# Designing a minibinder for an ORR9-like response regulator

The target was the two-component response regulator ORR9-like, from Mesangiospermae.

Target sequence: MAMGRVSLEKKFHVLAIDDSTIDRKLIERLLKISSYQVTIMDSGVKALEFLGLLDDDNGSIESTFTSTTQNHQEKVDLIITDYSMPGITGFDLLKKIKESESLKNIPVVIMSSENVQSRINSCLESGAEEFLLKPVQQSDVNKLRPHLLRGMPESNSFGY

Starting binder: MDEIERELYREYEEQFANIVKVFEDDDDEDTAYIIKLLRRFLKKRLRKQLREHRRERRRRRRQ

Folding the sequences together gives this model.
Amino acid sequence: MAMGRVSLEKKFHVLAIDDSTIDRKLIERLLKISSYQVTIMDSGVKALEFLGLLDDDNGSIESTFTSTTQNHQEKVDLIITDYSMPGITGFDLLKKIKESESLKNIPVVIMSSENVQSRINSCLESGAEEFLLKPVQQSDVNKLRPHLLRGMPESNSFGY
Amino acid sequence: MDEIERELYREYEEQFANIVKVFEDDDDEDTAYIIKLLRRFLKKRLRKQLREHRRERRRRRRQ
Repeated sequence: MAMGRVSLEKKFHVLAIDDSTIDRKLIERLLKISSYQVTIMDSGVKALEFLGLLDDDNGSIESTFTSTTQNHQEKVDLIITDYSMPGITGFDLLKKIKESESLKNIPVVIMSSENVQSRINSCLESGAEEFLLKPVQQSDVNKLRPHLLRGMPESNSFGY
Repeated sequence: MDEIERELYREYEEQFANIVKVFEDDDDEDTAYIIKLLRRFLKKRLRKQLREHRRERRRRRRQ
């Protein structure tokens, strides 16, 4: 009886984006408590750079930073983003992710301080998996796991 | 205070207690400040919910 559960357990990687220091600290803490690997960004532009969705290779090369870290970053299994951010909003980020052939299958979750129905509908229609009202609670983070498990291949069976 | 108002207060208290629990092992020096600001946000939401409920109750009042 190998320690199959421990040795087979995948530690999912969540990318979280929020420009509010307070909300960023809360979501980071919640995700760490839930045993996720967490990457935190404080802007939509930094998130696009991290995901390789900025078109800056045409005019410039992200010199030392990109050549080293981007080639060795672990795959992102889920993206959770604040809706209202200056510059690139969470909705803008959602659309760019879903337009990407390589990234469109990554589940995206939106967080918002406001529970505006038209905003909720637009996010879900654009491919968001969840829309969460801030401050995020542990029960909200529990909703992420079904989306992460749906992305796993059926080869994760424990059929003995 | 009516039952709806009591439930709104209970919900607020539960959400805040959950936030405190999330940070209970965090020794970051800013943790107390972060908890304070999150409490302020929850209180603002509670006040809005109370105002909306009281407005609805007044609207249903008979002359």

All structures and binding effects described here, however plausible, were computed rather than measured.

## The two binder helices

The first variant changed V to L at position 22 and was predicted to weaken binding sharply. V22, in the binder's first helix, had packed against target R29 and L30 and formed a backbone hydrogen bond with R29. With leucine, no reliable binding arrangement emerged, perhaps because the longer side chain did not fit.

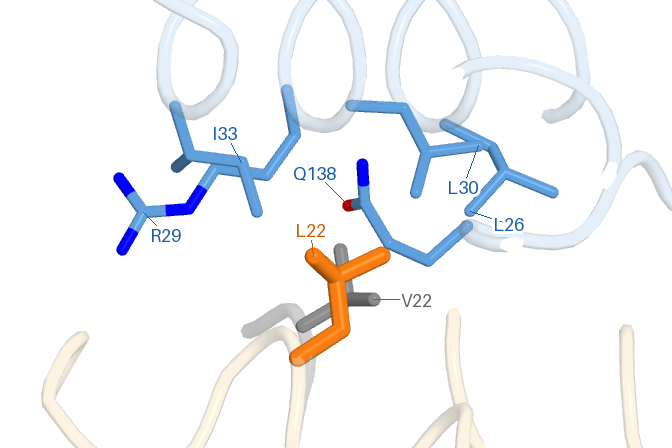
V to L at binder position 22 near target L26, R29, L30 and I33, with the old side chain gray, the new one orange and target residues blue. Throughout, dashed lines are the polar contacts of just the one model drawn; the discussion ignores those that don't recur across predictions.

Changing L to E at position 38, in the second helix, ranked far below the starting design. L38 had rested on target I22 and L26, and the variant could not be placed confidently. Burying a charge against such hydrophobic residues was probably costly.

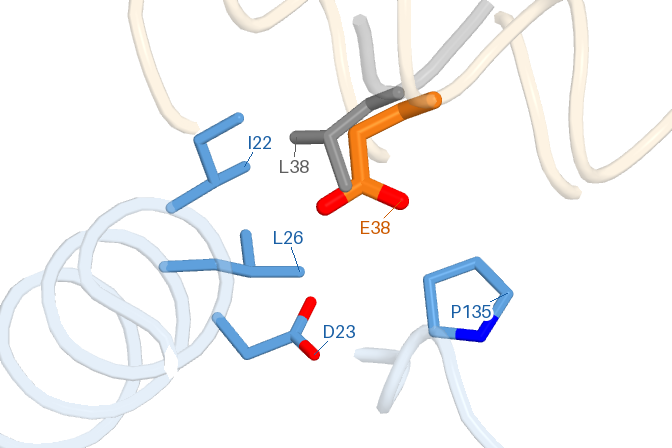
L to E at binder position 38, with target I22, D23, L26 and P135.

The next variant combined L to M at position 38 with L to I at position 42 and was predicted to be strongly deleterious. L38 had met target I22 and L26, and L42 had met P135. Both replacements were hydrophobic, yet the complex became uncertain. Shape may have mattered, though neither change could be blamed individually.

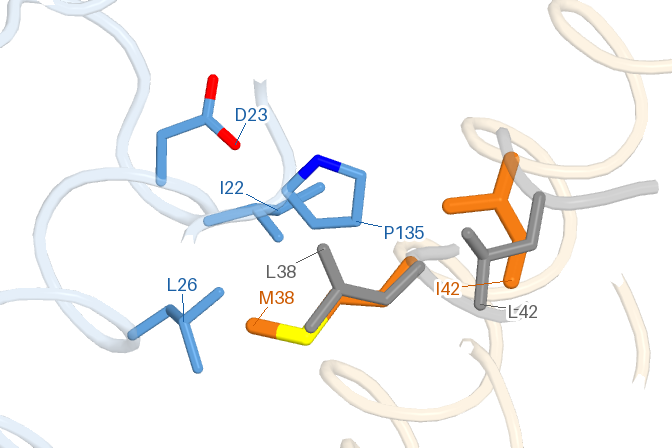
L to M at binder position 38 and L to I at 42, with target I22, D23, L26 and P135.

V to P at position 22, together with F to L at position 41, also ranked far lower. V22 had contacted target R29 and L30, and F41 had packed on P135, but the variant had no dependable placement. Proline tends to disrupt helices, which offered one explanation, although the changes were not separated.

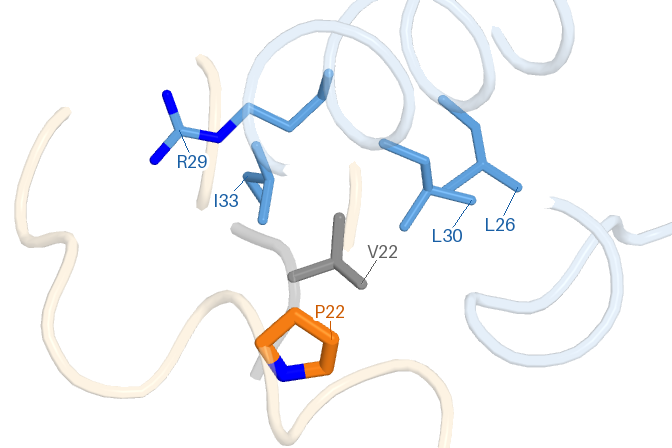
V to P at binder position 22, with target L26, R29, L30 and I33.

Changing N to G at position 18 and I to V at position 34 was predicted to boost binding. N18 had only grazed target Q137, and glycine made no lasting contact. I34 had packed on target K25, whereas V34 met target I22, and binder L38 additionally reached P135. The helices may have settled more snugly on the hydrophobic surface, though the credit belonged to the pair. Both changes were carried forward.

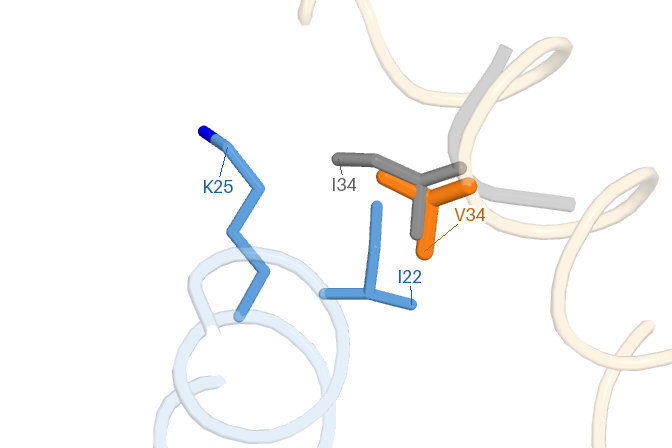
I to V at binder position 34, with target I22 and K25.

## The hydrophobic face, from L30 to P135

With I changed to W at position 19, the variant ranked far below the best design so far. I19, in the first helix, had packed on target P135. Tryptophan left the binder's placement unresolved, plausibly because its large ring crowded the interface.

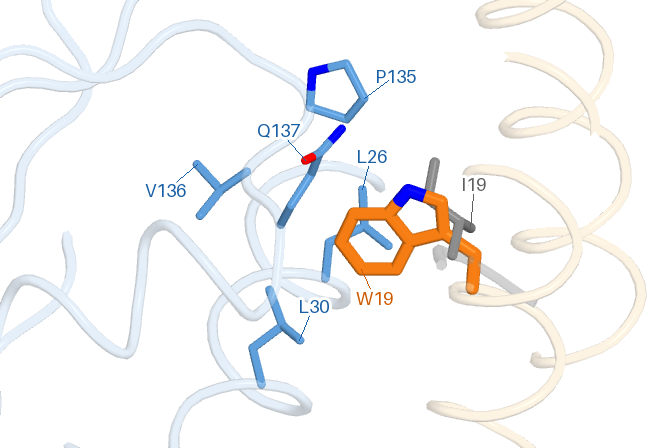
I to W at binder position 19, with target L26, L30, P135, V136 and Q137.

A change from V to T at position 22 was predicted to diminish binding greatly. V22 now lay against target R29, L30 and I33, still with its backbone hydrogen bond to R29. Threonine has nearly the same shape but replaces a methyl with a hydroxyl, and it yielded no trustworthy complex. Taken with the leucine result, this suggested a site needing both compactness and nonpolar character.

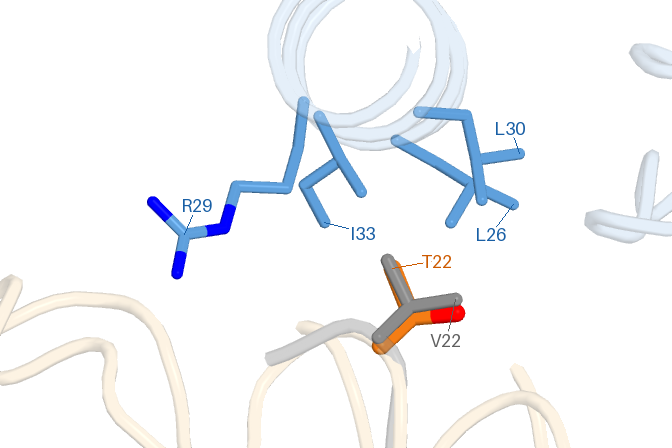
V to T at binder position 22, with target L26, R29, L30 and I33.

L to P at position 42 ranked much lower. L42 had packed on target P135, and with proline the binder found no convincing position. Proline lacks the amide hydrogen needed for helical hydrogen bonding, so it may have bent the second helix as well as removing that packing.

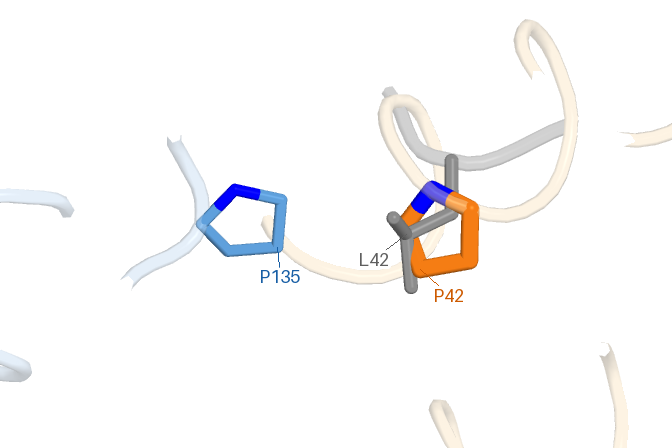
L to P at binder position 42, with target P135.

Pairing D to N at position 26 with L to A at position 38 was predicted to weaken binding severely. D26, in the binder's loop, had only brushed target R29, while L38 spanned target I22, L26 and P135. The variant's binding arrangement was uncertain. Alanine's inability to fill that space seemed the likelier cause, but it was not tested alone.

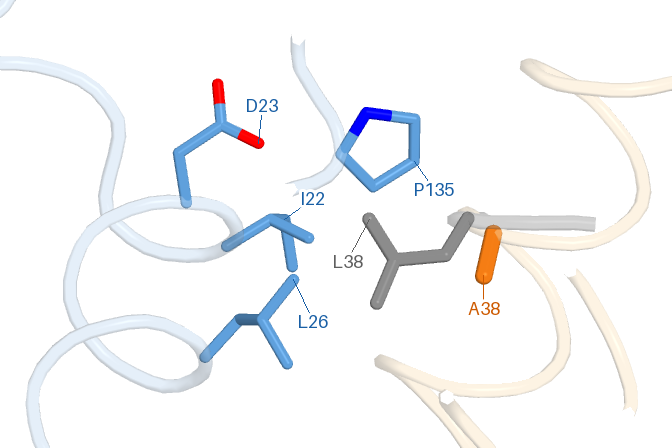
L to A at binder position 38, with the variant laid onto the earlier design's pose beside target I22, D23, L26 and P135.

F to N at position 41 was predicted to be beneficial. F41 had packed on target S113 and P135, and asparagine kept only the P135 contact. Binder R45, already hydrogen-bonded to the backbone of target K134, gained a bond to the backbone of L133. The smaller, polar residue may have let the second helix sit better against this edge. N41 joined the best design so far.

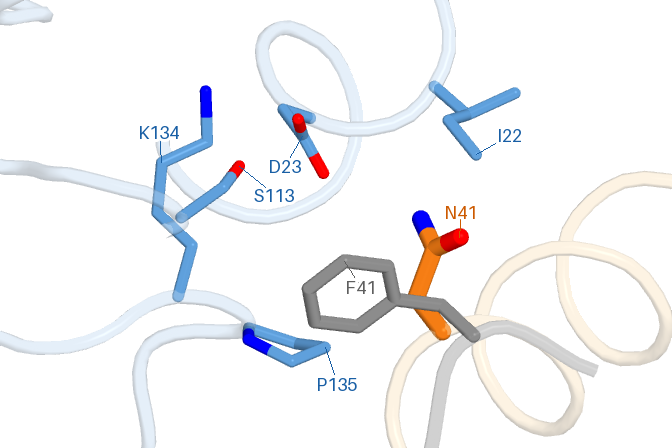
F to N at binder position 41, with target I22, D23, S113, K134 and P135.

## The first helix and the loop

Changing F to M at position 23 was predicted to be roughly neutral. F23 had packed on target K25, L26 and R29, and methionine retained L26 and R29. A flexible hydrophobic chain apparently could stand in for the ring, but with no clear gain, F23 stayed.

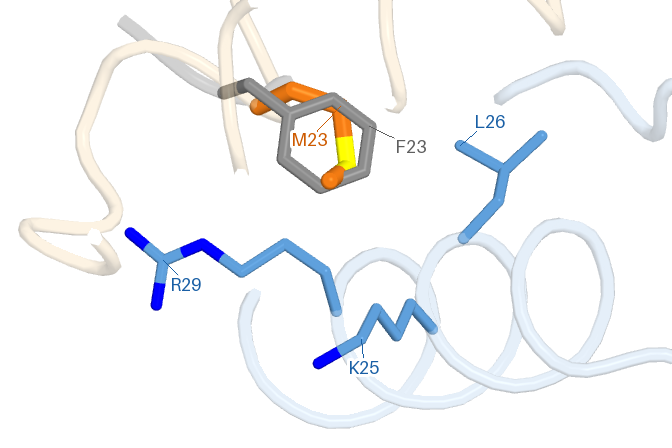
F to M at binder position 23, with target K25, L26 and R29.

I to M at position 19 ranked far below the best design so far. By now I19 made only marginal contact with target P135, yet methionine left no well-defined complex. That faint contact did not explain so large an effect.

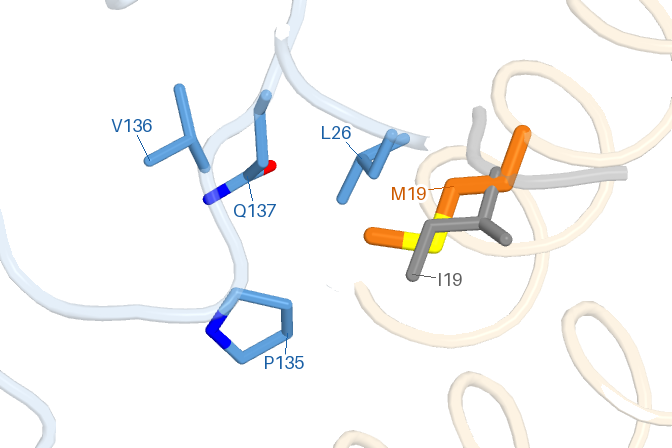
I to M at binder position 19, with target L26, P135, V136 and Q137.

Combining I to V at position 19 with V to L at position 22 was predicted to be highly deleterious. I19 had skimmed target P135 and V22 had sat against R29 and L30, but the variant could not be positioned reliably. L22 alone had already fared badly, so this revealed little about V19.

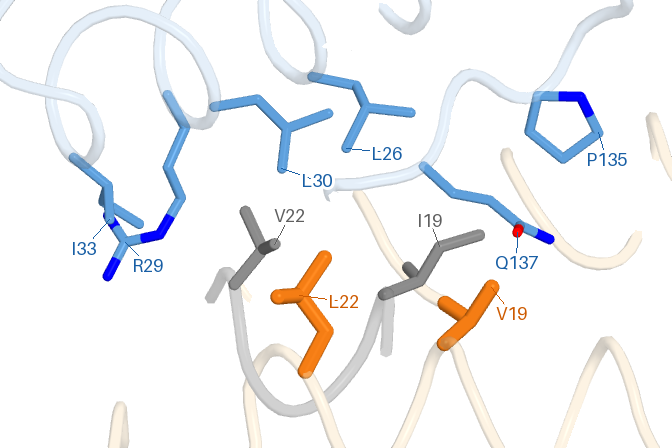
V to L at binder position 22 and I to V at 19, with target L26, R29, L30, I33, P135 and Q137.

After a change from D to W at position 28, in the loop, the ranking stayed about level. D28's salt bridge with target K25 gave way to tryptophan packing on that lysine, while binder D26 gained a salt bridge with target R29. These gains may have offset the loss. The change was not retained.

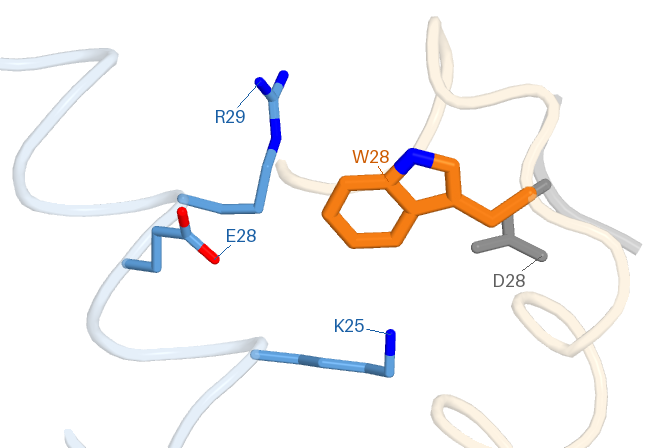
D to W at binder position 28, with target K25, E28 and R29.

## The edges of the site, at L133 and R29

R to W at position 45 was predicted to diminish binding drastically. R45, in the second helix, had packed on target L133 and hydrogen-bonded to the backbone of L133 and K134. Tryptophan gave no credible complex, probably because its rigid ring could not match arginine's reach and hydrogen-bond donors.

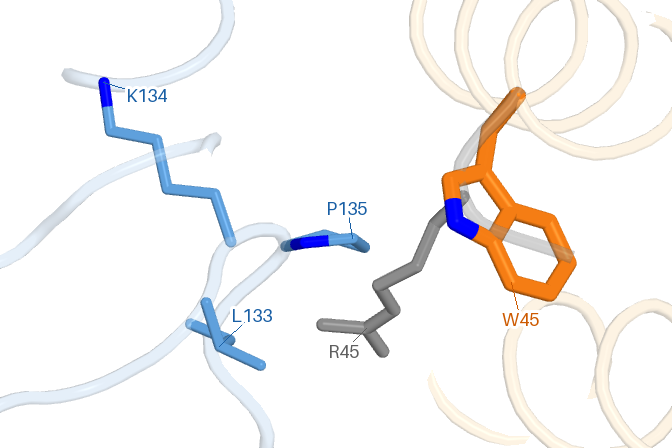
R to W at binder position 45, with target L133, K134 and P135.

A variant with I to V at position 19 and F to M at position 23 ranked far lower. V19 packed on target P135, which I19 had scarcely reached, while M23 kept target L26 and R29 but lost K25. Binder Q15 gained a backbone hydrogen bond with target Q137, and V22 gained packing on target L26. However, binder L38 and N41 lost P135, and R45 lost its bond to the L133 backbone. The binder seemed to have leaned toward its first helix at the second's expense. Since M23 alone had been neutral, V19 or the combination was the likely cause.

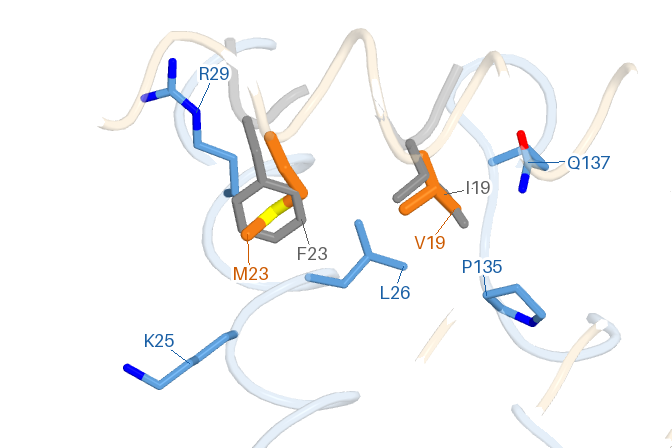
F to M at binder position 23 and I to V at 19, with target K25, L26, R29, P135 and Q137.

Changing D to S at position 26 was predicted to strengthen binding. Serine, like aspartate, hardly contacted target R29, but neighbouring binder D25 gained a salt bridge with it. Removing a charge from this acidic loop may have helped D25 turn toward the arginine. S26 was kept.

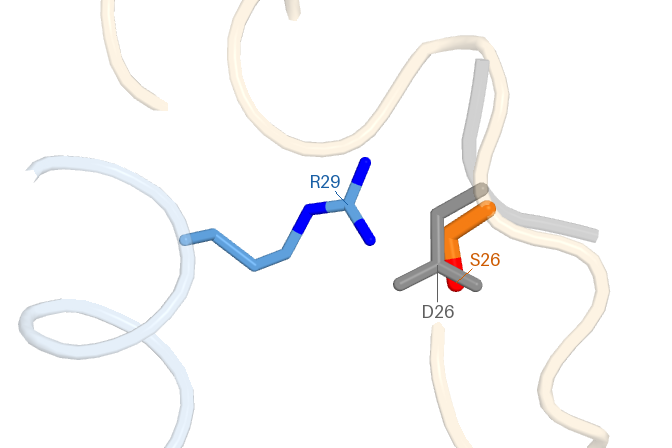
D to S at binder position 26, with target R29.

## What the target wants from a binder

The best design overall carried G18, S26, V34 and N41, and it ranked far above the start, with a confidently predicted interface.

Final binder: MDEIERELYREYEEQFAGIVKVFEDSDDEDTAYVIKLLRRNLKKRLRKQLREHRRERRRRRRQ

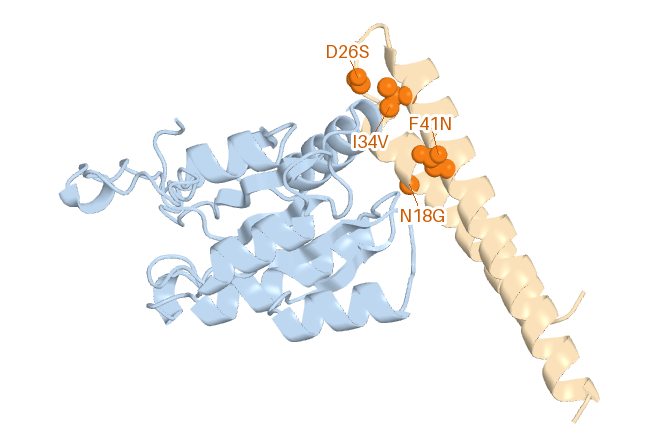
The whole final complex, with the target pale blue, the binder pale orange and side chains that differ from the start as orange spheres.

The predictions favored closely fitted hydrophobic side chains over the target's I22, L26, L30, I33 and P135. In the first helix, that meant valine at binder position 22 and phenylalanine or methionine at 23. Isoleucine was preferred at 19 despite its slight contact. In the second helix, V34 and L37 covered target I22, L38 spanned target I22, L26 and P135, and L42 rested on P135.

Around the edges, the predictions favored polar residues: asparagine at binder position 41, arginine at 45 against target L133, and serine at 26 beside the D25 that paired with target R29. Binder Q15 packed on target Q137, while position 28 tolerated either aspartate or tryptophan.

They disfavored a longer or polar side chain at binder position 22, a charge at 38, tryptophan at 19 or 45, and proline within the helices. Even conservative changes on the hydrophobic face often ranked poorly, suggesting that shape mattered there as well as chemistry.